A phenylalanine on a loop near the start of the chain stands out on this face of rubrerythrin, a protein from Thermodesulfobacteriota. The surrounding site is mostly helical and mixes hydrophobic side chains with acidic and basic ones.

The target sequence is: MASIFKAADVALAAMEVEQRGKAFYDHLVEVSEDPRTKELFAYLAEEEVAHENTFREMYDRIKDVAMPAWCNEEEFLNYLRSLIDTHTLFVYGDLEVVKEKVKTREDAMRLAMSFEKDSILFFKEMKDFVPESEKKHVEECIEEERSHLRKLTGMR

The starting binder, a helical minibinder of 64 residues, is: SEREKMRSLSRILELLRSGRFDEAQEVIVELARDPEYSAALIRANFLVKFGRVEEAIEVVEKLQ

Folding the sequences together gives this model.
């Protein structure tokens, strides 16, 4: 029995990305010693909460909306799974992994920038799967993630 | 009703472990209407749909 993949499933994936993003930044706050760096990561963690709320509200609005017909192809579903499976937050997001991988401020900044770039890519792909009325919400999150990347780069 | 919800959680786990993912999803969606379980079960639903079944099982197990 085949399950219909819905536009809301992409919103669920976005919520999970944001939940892991908050946890990741909380972990970076925990392991960082530099006060300016800790302050930035704490701020970014709160931004992820706001984005998660955006995607939760989106999920509630679109939970019965069908994906575009081309999105039901196995190739596209496998691509979405690949984006998630290779996303920094799904590979390196666990606290034990963060503790092991993050030895210096530069390590923290590199992983944070990698996560922001992976999220931007995922959200840019996400726009094609949601109704037109939801695209502005996704674009706002993309621009905020771009701002996060600029902040991280500027502080490096 | 708490007993009924615990039976639903056990049913979800049984279905996930036996590879009956569409049936598991139906139970997940219905129980996710309860605000107490909603966040976790929405996450489990995502994990099942994206092929991360072992992680979905872990999420549901923690609700018991």
């Amino acid at each position: 029995m085949a399950s219909i993949f819905k536009a809301a499933d992409v919103a669920l994936a976005a919520m999970e990305v944001e939940q892991r993003g908050k946890a990741f930044y909380d972990h970076l706050v925990e392991v960082s010693e530099d006060p300016r760096t800790k302050e930035l990561f704490a701020y970014l963690a709160e931004e992820e909460v706001a984005h998660e709320n955006t995607f939760r509200e989106m999920y509630d609005r679109i939970k019965d909306v069908a994906m575009p017909a081309w999105c039901n192809e196995e190739e596209f579903l496998n691509y979405l799974r690949s984006l998630i499976d290779t996303h920094t937050l799904f590979v390196y997001g666990d606290l034990e992994v963060v503790k092991e991988k993050v030895k210096t401020r530069e390590d923290a900044m590199r992983l944070a920038m990698s996560f922001e770039k992976d999220s931007i890519l995922f959200f840019k792909e996400m726009k094609d799967f949601v109704p037109e009325s939801e695209k502005k919400h996704v674009e706002e999150c993309i621009e905020e993630e771009r701002s996060h990347l600029r902040k991280l780069t500027g502080m490096r | 009703s708490e007993r009924e919800k615990m039976r639903s959680l056990s049913r979800i786990l049984e279905l996930l472990r036996s590879g009956r993912f569409d049936e598991a999803q139906e139970v997940i969606v219905e129980l996710a209407r309860d605000p107490e379980y909603s966040a976790a079960l929405i996450r489990a639903n995502f994990l099942v749909k994206f092929g991360r079944v072992e992680e979905a099982i872990e999420v549901v197990e923690k609700l018991q």

Every structure and outcome here is a computed prediction, with no experiment behind it. Each round mutates the binder and compares the result with the working design, the best so far. At first that is the starting binder, which has no reliably modelled position on the target.

Q: Should we expect F46->L/K49->F, both in helix 3, to be a downgrade?

A: Yes, a predicted downgrade. One ring shrinks to a leucine while another replaces a positive charge, leaving the helix more hydrophobic. With no reliable pose before or after, contacts cannot explain the drop.

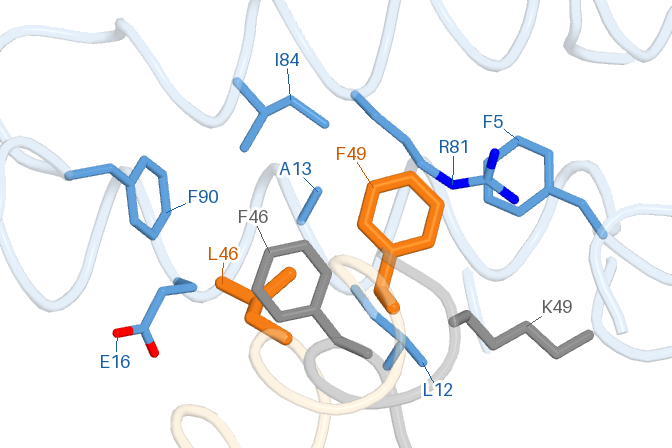
F46->L/K49->F near target F5, E16 and I84, with old side chains in gray, new ones in orange and target residues in blue. The close-ups each come from a single predicted structure, whose polar contacts are dashed; some don't hold up in repeat predictions, and the text doesn't count them.

Q: Does R43->M/R52->N, in helix 3 and the loop after it, improve predicted binding?

A: No, it makes it worse. Both arginines give way to neutral residues that cannot form salt bridges. The binder's placement stays uncertain, so we cannot name a lost partner.

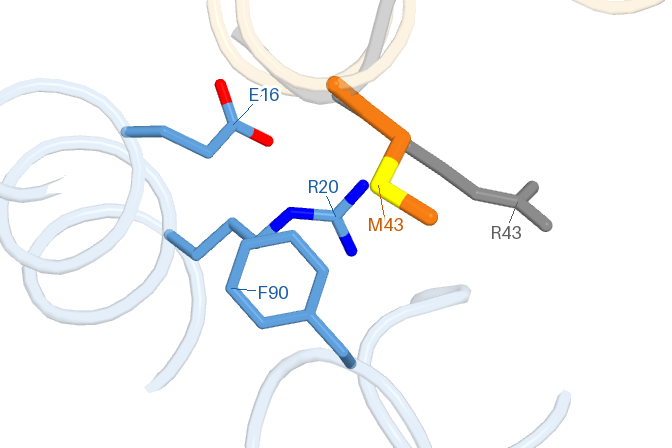
R43->M near target E16, R20 and F90, with the old binder overlaid on the new pose.

Q: After L47->Y/K49->Y/E55->K, is the binder modelled to attach better?

A: No, less well. Helix 3 gains bulky tyrosines and a charge reverses in helix 4, but no clear interface emerges.

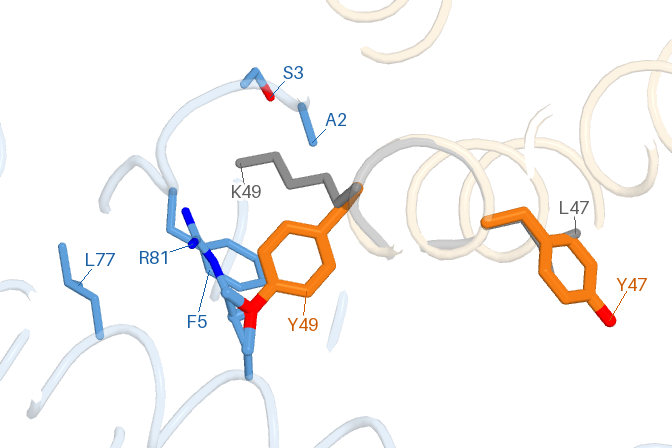
L47->Y/K49->Y near target S3, F5 and R81, with the old binder overlaid on the new pose.

Q: Where does D22->S/I42->K/R52->E rank in predicted binding?

A: Below the working design. Helix 2 loses an acid, a hydrophobic residue in helix 3 becomes charged, and the loop switches sign. Without a dependable pose, the cause stays open.

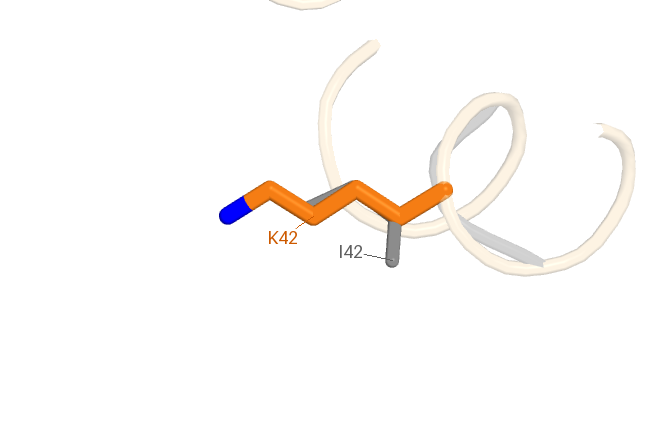
I42->K, with the old binder overlaid on the new pose and no target residue close enough to draw.

Q: Is D22->R/F50->V/E55->L predicted to be a step down?

A: No, essentially a lateral move. Removing acids from helices 2 and 4 and a ring from helix 3 leaves the binder just as hard to place. The starting design stays.

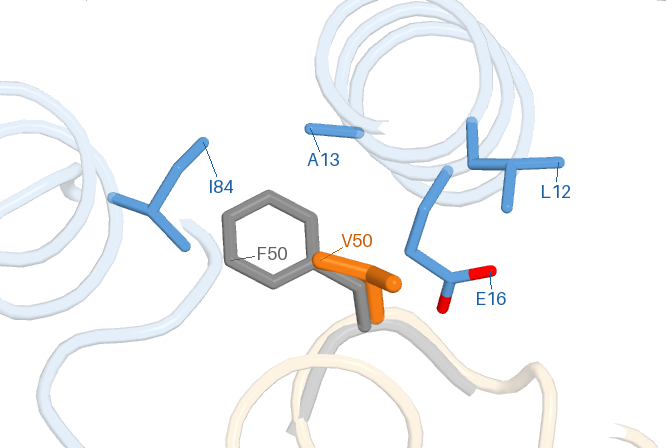
F50->V near target L12, E16 and I84, with the old binder overlaid on the new pose.

Q: Does L47->I/K49->Y/F50->L, all in helix 3, strengthen computed binding?

A: No, it weakens it. Hydrophobic side chains change shape and a tyrosine again replaces the lysine, with no trustworthy contacts to show which matters.

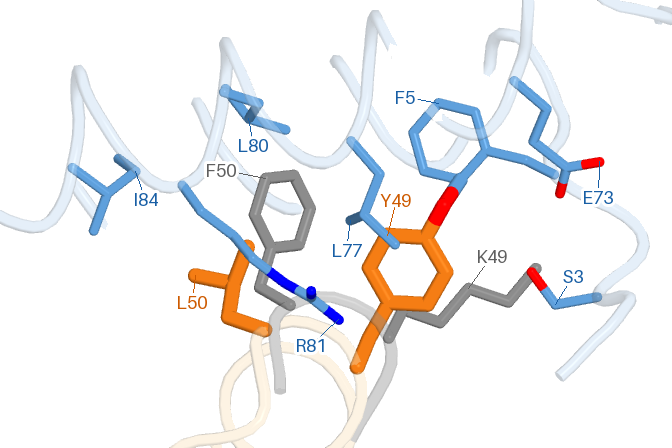
K49->Y/F50->L near target F5, R81 and I84.

Q: With D22->I/L47->G/F50->L, should we expect a better hold on the target?

A: No, a poorer one is predicted. Glycine tends to destabilize helices and may do so in helix 3, but that is only an inference, since the pose remains unresolved.

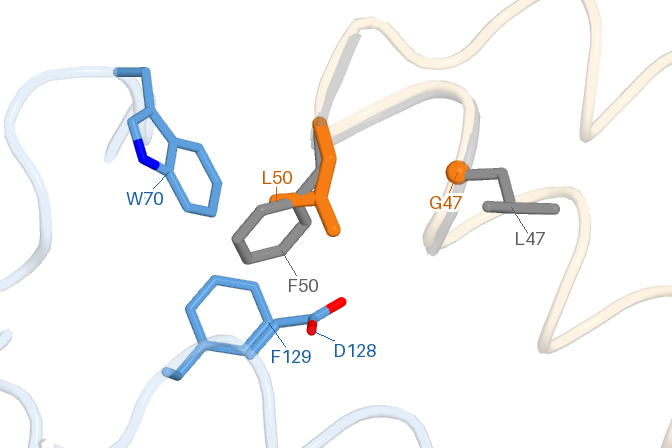
L47->G/F50->L near target W70, D128 and F129, with the old binder overlaid on the new pose.

Q: How does R43->K/K49->E rank in the predictions?

A: Below the working design. One helix 3 position keeps its positive charge and the other turns negative. That might be unwelcome near the target's acids, though no reliable contacts confirm it.

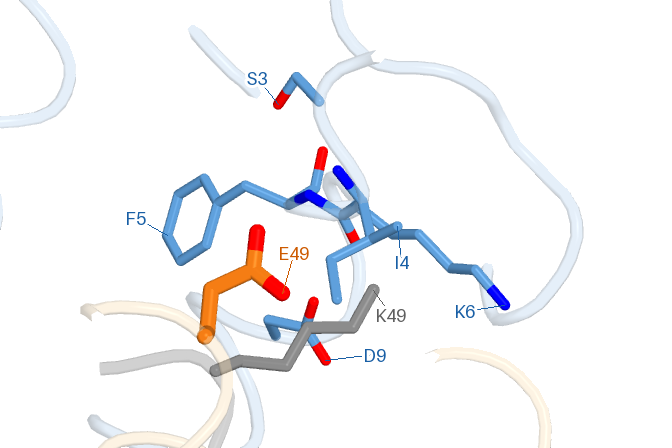
K49->E near target F5, K6 and D9.

Q: Does R43->M/E55->L count as a predicted downgrade?

A: Yes. Hydrophobic residues replace charges in helices 3 and 4, yet the binder finds no definite place. Extra nonpolar surface generally helps only when it has something to fit against.

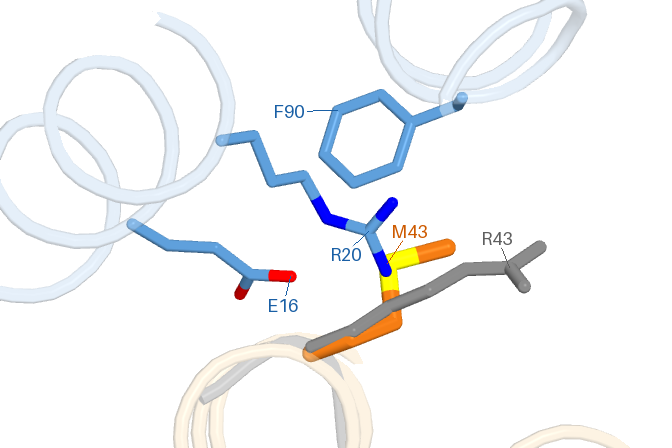
R43->M near target E16, R20 and F90, with the old binder overlaid on the new pose.

Q: Is R20->K/R43->M/R52->E expected to improve binding?

A: No, it is roughly neutral, and we do not keep it. Replacing arginines in two loops and helix 3 lowers the net charge, while the pose stays doubtful.

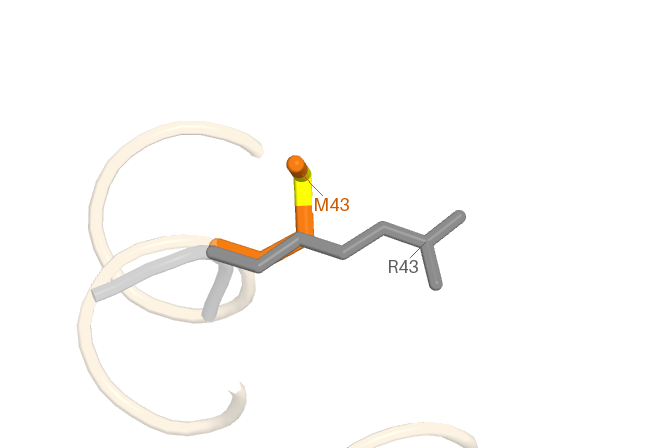
R43->M, with the old binder overlaid on the new pose and no target residue within drawing range.

Q: After F46->M/K49->R/E55->R, does the modelled binder attach more firmly?

A: No, less firmly. Helix 3 trades a ring for a flexible chain, and arginines enter helices 3 and 4. The added positive charge brings no clear pose.

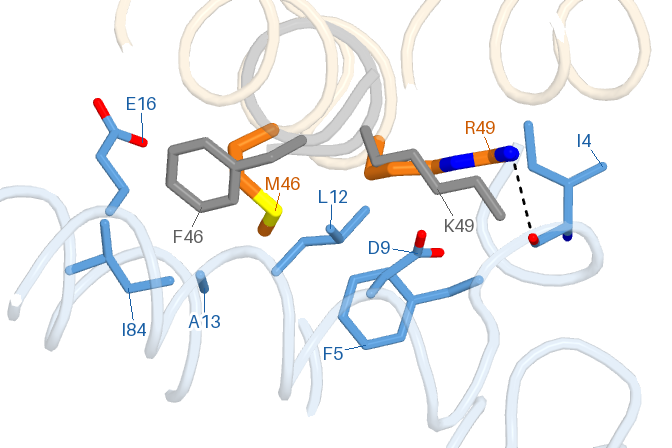
F46->M/K49->R near target F5, D9 and E16.

Q: Where do the predictions place I42->R/N45->E/F50->A?

A: Level with the working design, which stays. Helix 3 sheds hydrophobic bulk and gains opposite charges. A tie between two poorly placed binders says little about what these positions need.

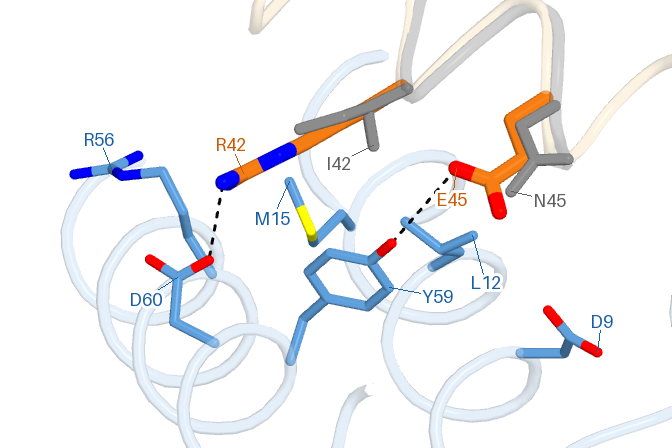
I42->R/N45->E near target D9, L12 and R56.

Q: Should N45->F/F46->R, neighbors in helix 3, be considered a predicted downgrade?

A: No, a large upgrade, and it becomes the working design. A well-defined interface now appears. The binder's F45 rests against target D9 and L12. Its R46 lies against target E16, I84 and F90 and forms a salt bridge with E16, despite the like charge of target R20 nearby.

Arginine plausibly suits this mixed patch because its long stem can touch hydrophobic residues while its tip pairs with an acid. The leucine and methionine tried earlier offer no such charge. Still, the mutations arrive together, so they share the credit.

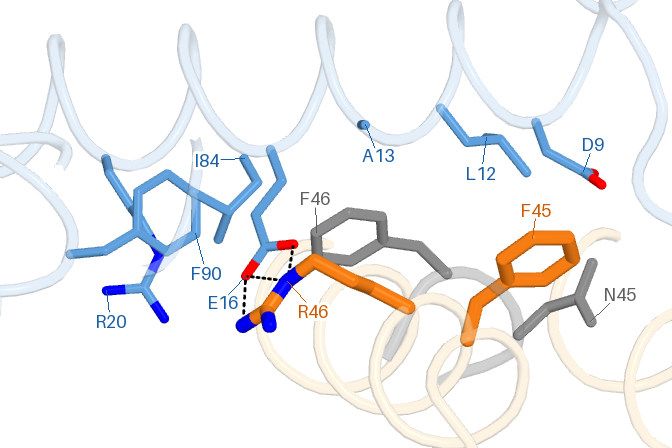
N45->F/F46->R near target D9, L12, E16, I84 and F90.

Q: Does A32->W/R46->H improve predicted binding?

A: No, it makes it far worse, and the defined pose disappears. The binder's A32, in helix 2, only grazes target R56, and a tryptophan there may crowd the interface. Histidine is shorter than arginine and mostly neutral, so it probably cannot keep the bridge to target E16. Either change could be responsible.

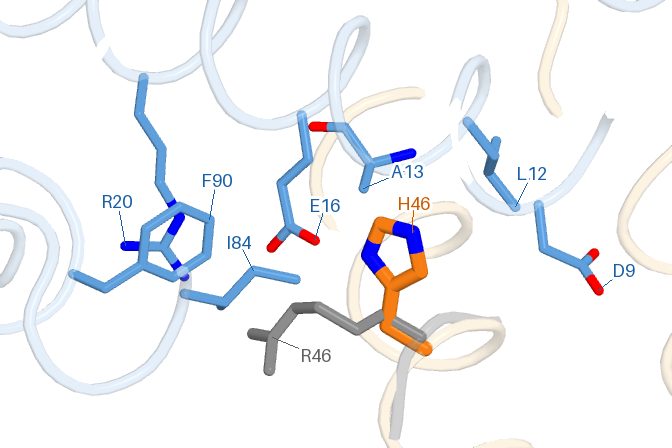
R46->H near target E16, R20, I84 and F90.

Q: After R43->K/R46->F, is the binder expected to attach better?

A: No, far less well, and again it has no reliable pose. Lysine preserves the positive charge that the binder's R43 holds near target R20, whereas phenylalanine removes the partner for target E16. The binder's F45 is still present and does not rescue it. Losing R46 is the likelier cause, although no variant isolates it.

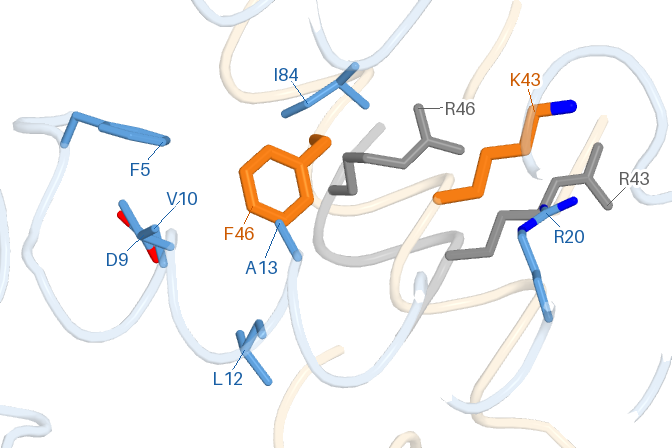
R43->K/R46->F near target D9, L12, R20 and I84.

Q: How does F21->Y/A39->Y/F45->L rank in computed binding?

A: Above the working design, which it replaces. In helix 3, the binder's A39 scarcely reaches target Q19, whereas Y39 lies against both Q19 and R20. Tyrosine offers a broad ring with a polar edge, a reasonable match for these long polar side chains. The binder's L45 keeps the contact with target L12 but gives up D9. In helix 2, the ring at 21 shifts from target M1 to A2.

Elsewhere, the binder's I42 gains packing with target L12 and Q19, and its F50 with target F5, while its D22 loses a hydrogen bond to target S3. Helix 3 seems to sit more snugly, but no single mutation can claim the gain.

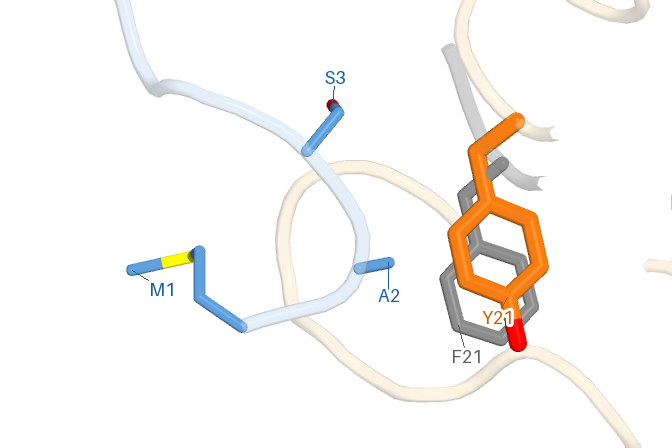
F21->Y near target M1, A2 and S3.

Q: Is Y21->F/Y39->G/F50->W a downgrade in the predictions?

A: Yes, a large one. The binder's F21 still meets target A2, but G39 loses target R20 and only brushes Q19. Glycine may also loosen helix 3. Further along that helix, W50 touches target F5, R81 and I84, just as F50 does, yet the binder's K49 loses its packing on F5. Perhaps the larger ring displaces its neighbor.

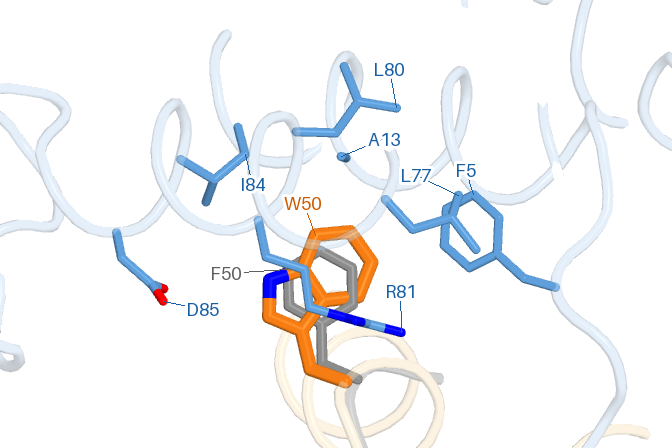
F50->W near target F5, R81 and I84.

Q: Does Y39->G/F50->W, with Y21 left in place, improve modelled binding?

A: No, it makes it far worse. The binder again loses the Y39 packing on target Q19 and R20 and the K49 packing on target F5. A new contact between its R46 and target A13 does not compensate. This pair is therefore enough for a large predicted drop without Y21->F, although we cannot divide the blame between glycine and tryptophan.

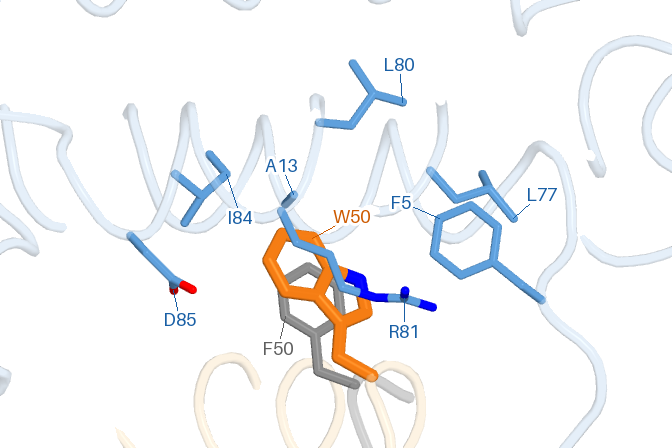
F50->W near target F5, A13, R81 and I84.

The best design overall combines N45->F/F46->R with the later F21->Y/A39->Y/F45->L. It has a confidently modelled interface and is predicted to bind far better than the start.

Its sequence is: SEREKMRSLSRILELLRSGRYDEAQEVIVELARDPEYSYALIRALRLVKFGRVEEAIEVVEKLQ

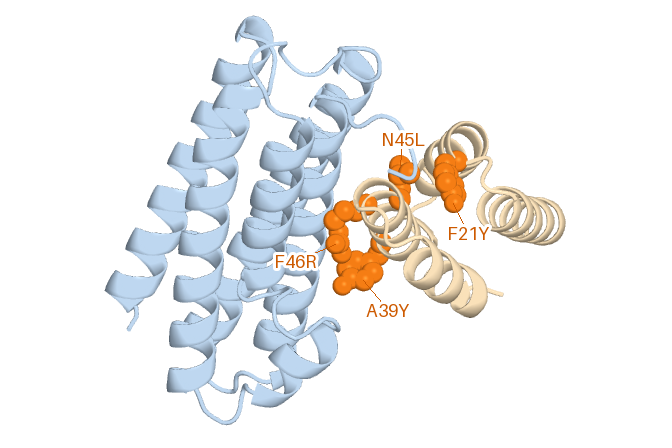
The final complex, with the target pale blue, the binder pale orange and side chains that differ from the start as orange spheres.

For this target, the predictions favor an interface carried by binder helix 3. They point to arginine at 46, bridging to target E16 and lying against F90. Around it, they favor tyrosine at 39 over target Q19 and R20, isoleucine at 42 against target L12, M15, E16 and Q19, a hydrophobic residue such as leucine at 45 on target L12, and phenylalanine at 50 against target F5, R81 and I84.

Polar contacts frame this core in the model. The binder's K49 pairs with target D9 and hydrogen-bonds to S3, its R52 pairs with target D85, and its S38 hydrogen-bonds to target Q19 and R56. From helix 2, R33 pairs with target D60, Q25 and V29 meet target Y59, and Y21 rests on target A2. None of these is tested alone.

The predictions disfavor histidine or phenylalanine at 46, glycine at 39, and tryptophan at 32 or 50, though each is seen only alongside other changes. What they favor is positive charge facing the target's acids, with closely fitted hydrophobic and aromatic side chains in between.